# Side-chain swaps in a minibinder for a DNA methyltransferase

The target is a DNA methyltransferase, or possibly one domain of it.

Target sequence: MALATPKQGTRPTTDRTKEAIFSHLDSWGVLDDARVLDLFAGTGALGIEALSRGARELTAVEASRPAAALIGKTMAQLKRNRSWSSDLRAQVLVRKAEAVAAGTANAPYDVVFIDPPYIFATEDCNQLLAALAENGWVNAHSVIVLERSARSSEPAAPAGWEITQSRTYGETAVFYIEAVSADVESTDSEDTEPEDQRESENSAD

Starting minibinder: SDYIDVESDEEFERAVREYVIEKLEERGIPYTPDELRELVAILMENPGNQEKFERALEEIKKRKEEQQ

Predicted structure:
Amino acid sequence: MALATPKQGTRPTTDRTKEAIFSHLDSWGVLDDARVLDLFAGTGALGIEALSRGARELTAVEASRPAAALIGKTMAQLKRNRSWSSDLRAQVLVRKAEAVAAGTANAPYDVVFIDPPYIFATEDCNQLLAALAENGWVNAHSVIVLERSARSSEPAAPAGWEITQSRTYGETAVFYIEAVSADVESTDSEDTEPEDQRESENSAD
Amino acid sequence: SDYIDVESDEEFERAVREYVIEKLEERGIPYTPDELRELVAILMENPGNQEKFERALEEIKKRKEEQQ
């Protein structure tokens, strides 16, 4: 047991990370009726938790067909046990997250989870973030939640976006990434962009 | 958009077995046929019971480390 003590800390830290993320998102009110995208869904834990906390729609992206099958069965069981409202929507896409983000979104998501495997390099995360912003997966009201090894280099938010908060829970760092507010007046080169972004986002409905 | 459709219990069990093997191999945990069946049974009973599955994985890992 002594050799497993650092590994025991890993399990409580992982549960702590999920609870901290959702406590934070709940305090912002961003989950109520939200469209949620979970780009590295794994077991579906993050996306399914978001549904339990009031999200209306989940798109779970998972490249492993066996993992995607488990997510799909879990969703079906939750619907059968009447734990979901009848207007809740959930789907699983068997695809790589990068391939999804490279396509054009039909509509933006309110919350996007990015919890890639640790071998996924920080520069790959930066490219993924840029693709999400460029291809319509997020808008000015969206929150991107990126989980990384605490030992990895810090990600770079794409143009028009910023890391608004970062927190470390054991060996996991969590970054909250949001669009730059139009109210920020210290950005000389952005004076016209906030107005264009607001108008564009309004016309997207 | 692609959806997951599991046509039979046999197809689902096959997917669960593949998933369990993936997780064991990712973590470098050697296993016996009985241990594989134990893990598969957890997810066949309730595919969403990831906490019980993770606990069982860790218990098997601990047993292997203590026996080695």

All structures and binding outcomes described here were computed, and none was measured.

## 1. I4E, A15G, E51L and E66R

The first variant made four swaps in the starting design. Binder Ile4, in the N-terminal loop, lay against target Ala68, Ala69 and Val94, while Ala15 in the binder's first helix grazed target Pro66, Ala69 and Leu70. Glu51 and Glu66, in its third helix, had no lasting contacts.

Together the swaps were predicted to weaken binding, and the variant could not be placed reliably on the target. A charge beside a nonpolar patch or a helix-loosening glycine might have been responsible, but neither was tested alone.

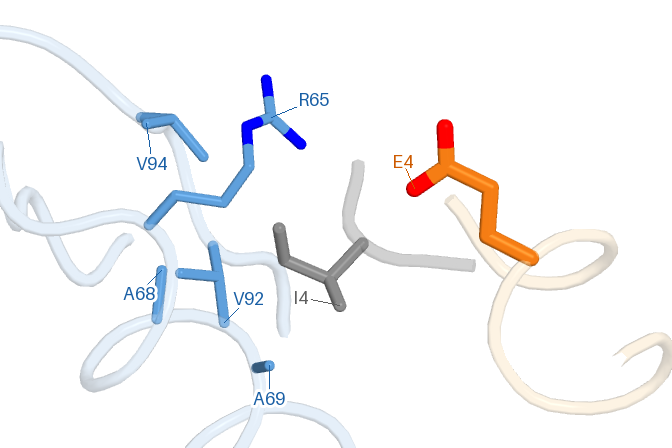
I4E, with the variant overlaid on the earlier pose, near target Arg65, Ala68, Ala69, Val92 and Val94 (old side chain gray, new one orange, target residues blue). Each close-up shows one of several predicted models, with close polar atoms joined by dashes; a bond that most other predictions lack is treated as absent in the text.

## 2. L43Y

Leu43, in the binder's second helix, rested against target Leu70. With tyrosine there, the variant scored below the starting design and had no dependable pose. A rigid ring with a hydroxyl may have been too large for the space that leucine filled.

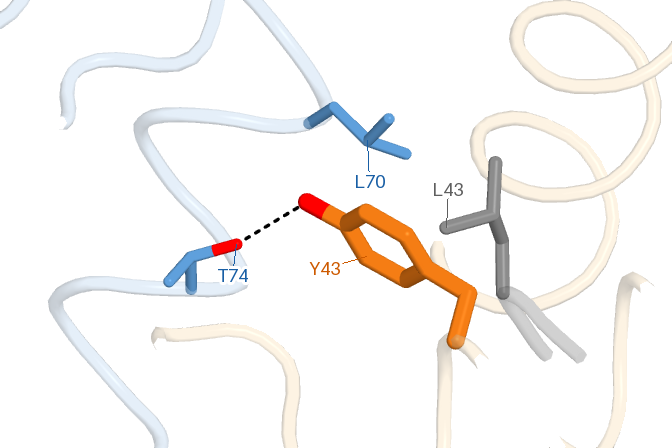
L43Y beside target Leu70 and Thr74.

## 3. Y19N

Tyr19, in the binder's first helix, covered target Pro66, Ala67 and Leu70. Swapping it for asparagine gave a poorer predicted binder, whose placement was uncertain. A short, polar amide probably could not replace the broad ring over these nonpolar residues.

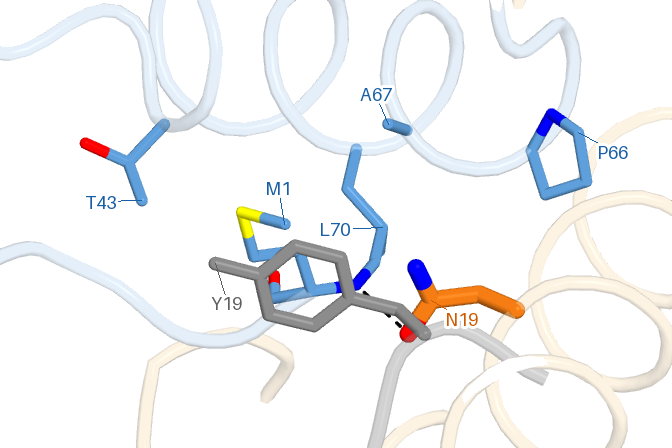
Y19N with target Met1, Thr43, Pro66, Ala67 and Leu70.

## 4. Y3F, I4S, E45Q and E58D

In the binder's N-terminal loop, Tyr3 brushed target Val92, and Ile4 met target Ala68, Ala69 and Val94. Glu45 and Glu58, in the second and third helices, made no regular contact with the target.

Predicted affinity was lower, and no trustworthy pose emerged. Serine offers less nonpolar surface than isoleucine, which may have mattered, although any of the four swaps could have contributed.

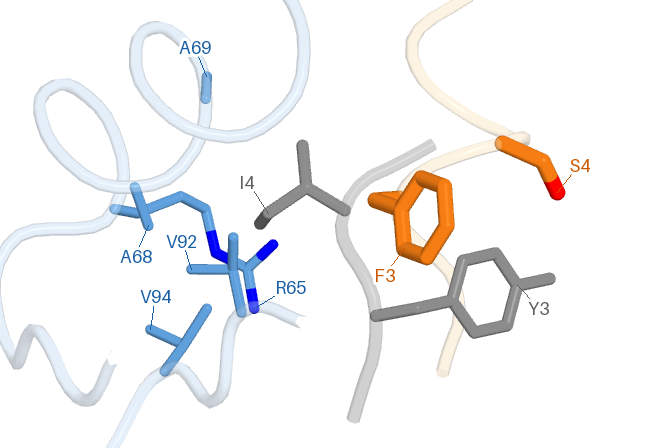
I4S and Y3F, with the variant overlaid on the earlier pose, near target Arg65, Ala68, Ala69, Val92 and Val94.

## 5. P47H and E58Q

Pro47, in the loop between the binder's second and third helices, leaned on target Lys73 and Gln77. Binder Glu58 had no steady partner on the target.

The pair brought a predicted loss and left the binding geometry unresolved, so the starting design remained the running best. Proline restricts the backbone, and histidine may have relaxed a useful loop shape, though E58Q could not be ruled out.

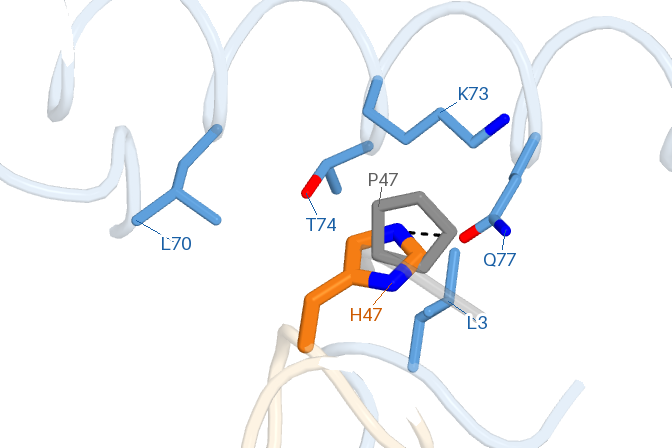
P47H among target Leu3, Leu70, Lys73, Thr74 and Gln77.

## 6. G48Q

Gly48, next along the same binder loop, only skimmed target Thr74. Glutamine here was predicted to strengthen binding, and this variant became the running best.

Gln48 lay against target Thr74 and hydrogen-bonded both to it and to the backbone of target Thr43. Binder Tyr19 also gained contact with target Thr43, and binder Pro47 with target Leu70. Glutamine's long side chain ends in an amide that can donate and accept hydrogen bonds, which apparently let it bridge polar groups beyond glycine's reach.

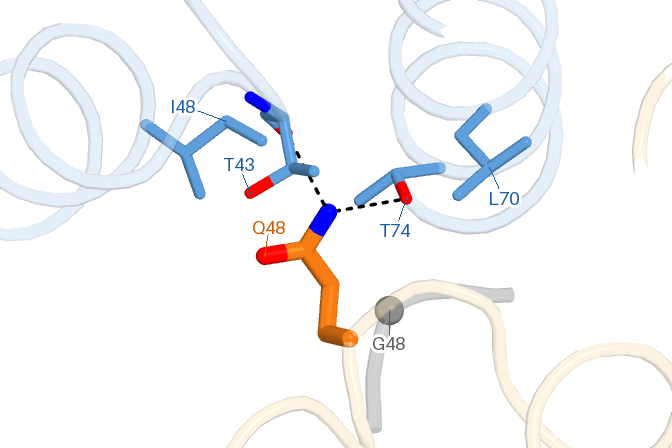
G48Q with target Thr43, Ile48, Leu70 and Thr74.

## 7. F12L, E22D, Q50L and E51D

In the binder's first helix, Phe12 contacted target Leu70 and Lys73, and Glu22 hydrogen-bonded to target Ser64. In its third helix, Gln50 touched target Thr43, and Glu51 sat near the like charge of target Asp15.

This variant scored far below the running best and had no credible pose. Losing the ring at 12, shortening the acid at 22 and removing the amide at 50 could each have cost a contact, while Asp51 kept the negative charge. Their effects could not be separated.

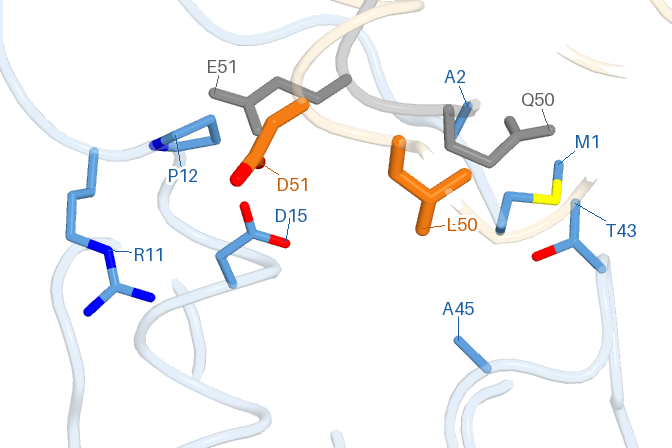
E51D and Q50L near target Met1, Ala2, Arg11, Pro12, Asp15, Thr43 and Ala45.

## 8. E22Q and R55L

Binder Glu22 formed a hydrogen bond with target Ser64, whereas Arg55, in the binder's third helix, had no persistent target contact. Predicted affinity was essentially unchanged, and the swaps were not kept.

Gln22 preserved the bond to Ser64, and Leu55 found no partner. The bond therefore seemed not to need a charge, since an amide of similar length also made it.

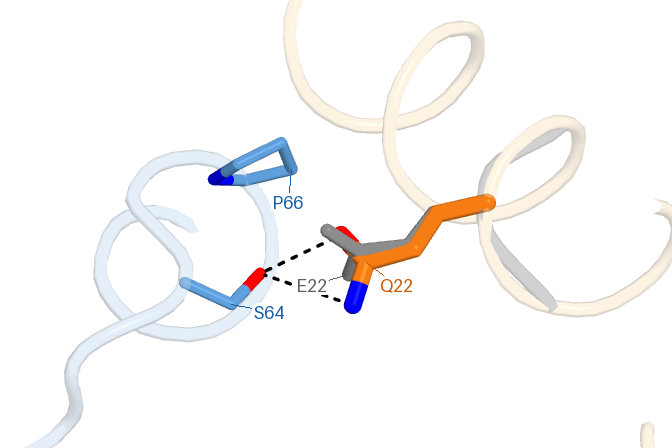
E22Q, with the old binder overlaid on the new pose, beside target Ser64 and Pro66.

## 9. D2V

Asp2, near the binder's N-terminus, lay against target Arg95 and formed a salt bridge with it. Its backbone also hydrogen-bonded to that of target Val94.

Valine was predicted to weaken binding. The pose shifted, and Val2 made only glancing contact with target Val92, Leu93 and Val94. Without the acid, the end of the chain probably lost an anchor that light nonpolar contact could not replace.

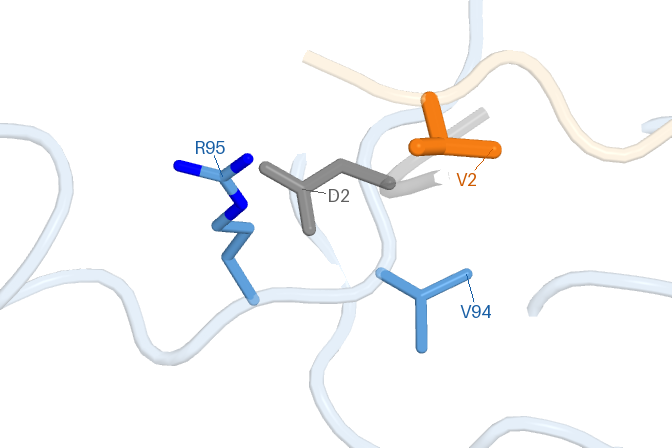
D2V next to target Val94 and Arg95.

## 10. V6P and A15L

Val6, in the binder's N-terminal loop, touched target Ala69, and binder Ala15 only just reached target Pro66 and Ala69. The two swaps produced a large predicted gain and were carried into the running best.

Pro6 met target Ala76, while Leu15 settled against target Arg65, Pro66 and Ala69. Binder Glu11 gained a salt bridge to target Arg65, and binder Phe12 reached target Ala69. Leucine plausibly filled a gap and proline may have stiffened the loop, but neither could be credited alone. The gain came despite the loss of binder Asp2's salt bridge to target Arg95 and binder Glu22's bond to target Ser64.

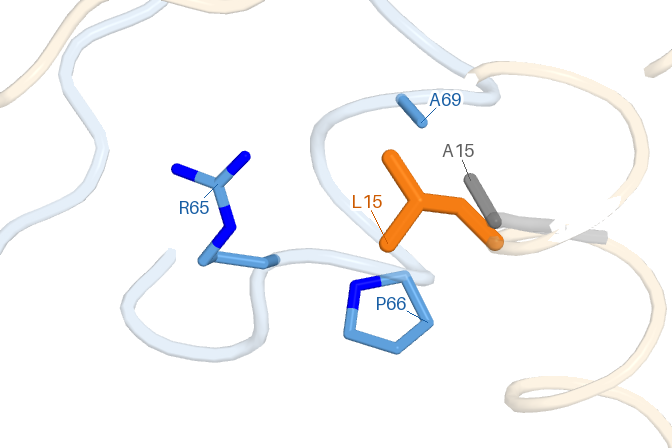
A15L against target Arg65, Pro66 and Ala69.

## 11. I4T, F12Y, K61E and K62R

Binder Ile4 now contacted target Arg65, Ala68, Ala69 and Val94, and binder Phe12 spanned target Ala69, Leu70 and Lys73. Lys61 and Lys62, in the binder's third helix, had no stable target contacts.

The variant was a better predicted binder, and all four swaps joined the running best. Thr4 hydrogen-bonded through its backbone to target Arg65, Tyr12 kept phenylalanine's partners, and Glu61 and Arg62 stayed out of the interface. Binder Glu22 regained target Ser64 and binder Pro47 touched target Thr74, while binder Glu11 lost its salt bridge.

A small resettling of the interface may explain the gain, though no swap was isolated. Position 4 evidently could accept a polar residue in this setting.

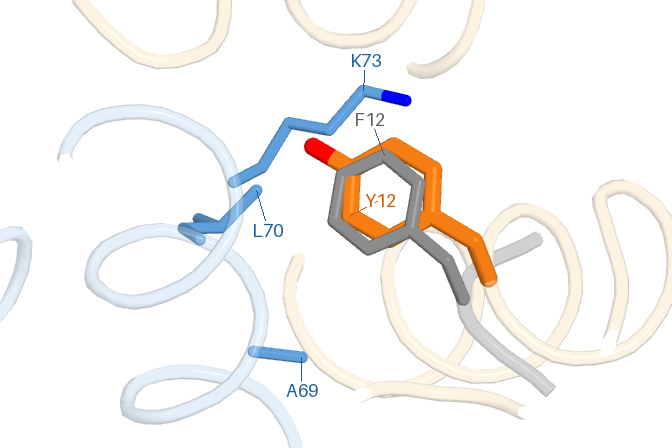
F12Y over target Ala69, Leu70 and Lys73.

## 12. E7K and D9E

Neither Glu7, in the binder's N-terminal loop, nor Asp9, in its first helix, had a regular partner on the target. The variant scored about level with the running best and was not adopted.

Glu9 formed a salt bridge with target Lys73, and binder Ser1 hydrogen-bonded to the backbone of target Val92, while Lys7 stayed free. The new bonds may have been worth little, or E7K may have offset them.

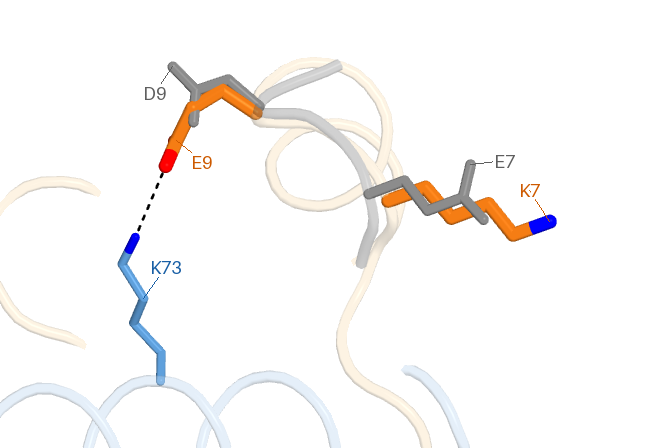
D9E and E7K, shown with target Lys73.

## 13. D9E

Binder Asp9, still without a steady target contact, was next swapped on its own. Predicted binding again held level, leaving the running best in place.

The longer acid once more reached target Lys73, so E7K had probably not been hiding a benefit. Surface salt bridges often add little, because both charges are already well solvated by water.

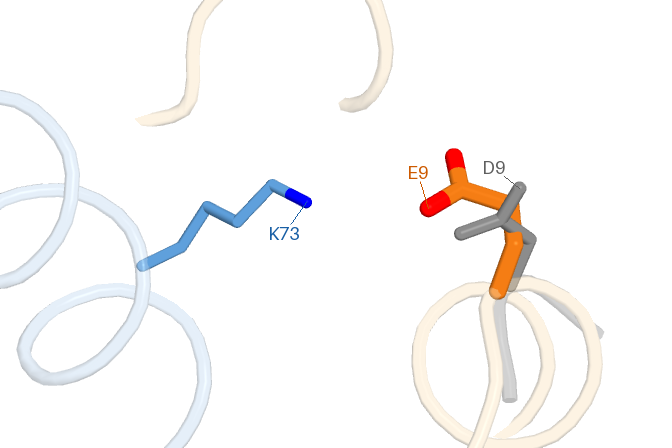
D9E alone, with target Lys73.

## 14. D5E

Asp5, in the binder's N-terminal loop, lightly touched target Gly72. Glutamate made no appreciable difference to predicted affinity and was not kept. Glu5 had no lasting contact, and binder Tyr12 lost touch with target Leu70, which suggested that neither contact was critical by itself.

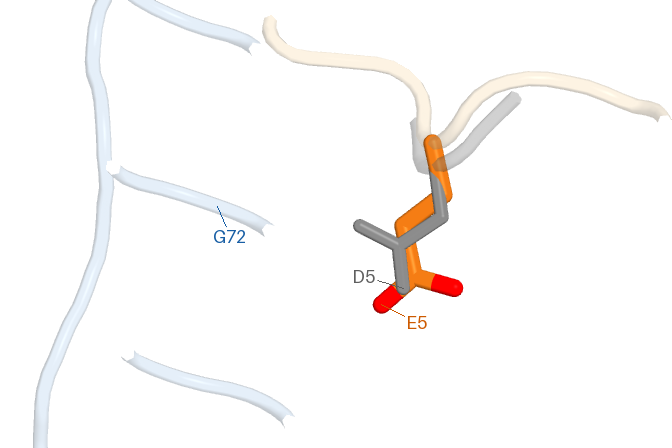
D5E near target Gly72.

## 15. L15I and E51A

Binder Leu15 sat against target Pro66 and Ala69, and binder Glu51 remained near the negative charge of target Asp15. Predicted affinity was much lower with these swaps, and neither was retained.

Ile15 still met Pro66 and Ala69, and Ala51 grazed target Asp15. However, binder Thr4 lost its bond to target Arg65, and binder Tyr12 lost target Ala69 and Leu70. Isoleucine branches closer to the backbone than leucine and may have nudged its neighbors out of position. E51A could also have contributed, even though it removed an apparent repulsion.

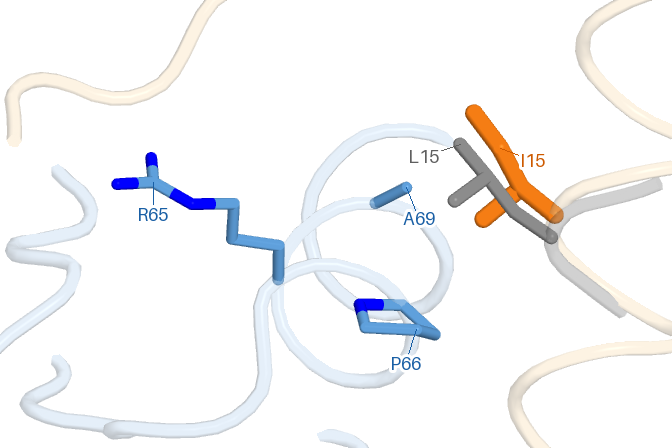
L15I with target Arg65, Pro66 and Ala69.

## What the target wants from a binder

Variant 11 was the overall best, carrying I4T, V6P, F12Y, A15L, G48Q, K61E and K62R. It scored far above the starting design, and its interface was predicted with confidence.

Final sequence: SDYTDPESDEEYERLVREYVIEKLEERGIPYTPDELRELVAILMENPQNQEKFERALEEIERRKEEQQ

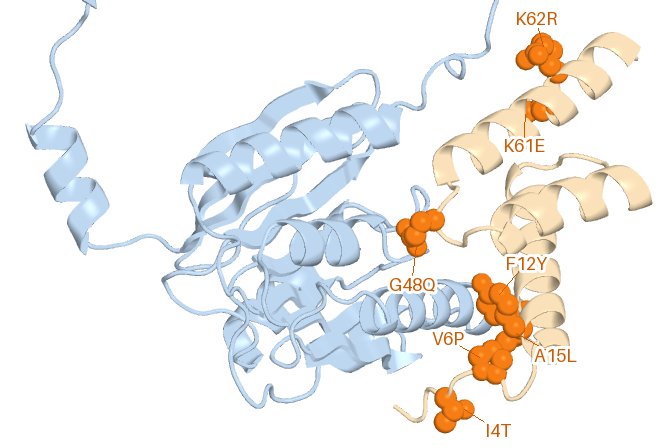
The whole final complex, with the target pale blue, the binder pale orange and side chains that differ from the start as orange spheres.

The predictions favored broad side-chain coverage of the target helix from Pro66 to Lys73. On the binder, that meant an aromatic ring at 12, leucine at 15 and tyrosine at 19, with Glu18 also touching target Pro66. Binder Tyr3 covered target Ala68, Ala69, Gly72, Val92 and Val94, beside Thr4's backbone bond to target Arg65. Pro6 belonged to the largest predicted gain, shared with Leu15.

In the binder's other contact loop, the predictions favored Pro47 against target Leu70, Lys73 and Thr74, and Gln48 bonding to target Thr43 and Thr74. G48Q was the only gain traced to a single swap. Binder Gln50 also touched target Thr43, and either glutamate or glutamine at 22 reached target Ser64.

The predictions argued directly against valine at binder position 2, asparagine at 19 and tyrosine at 43. Evidence against glutamate or serine at 4, leucine at 12, glycine or isoleucine at 15, and histidine at 47 came only from combined swaps. Adding a salt bridge to target Lys73 brought no predicted benefit, and every variant that altered binder Glu51 scored lower, always alongside other changes, despite that residue's nearness to target Asp15.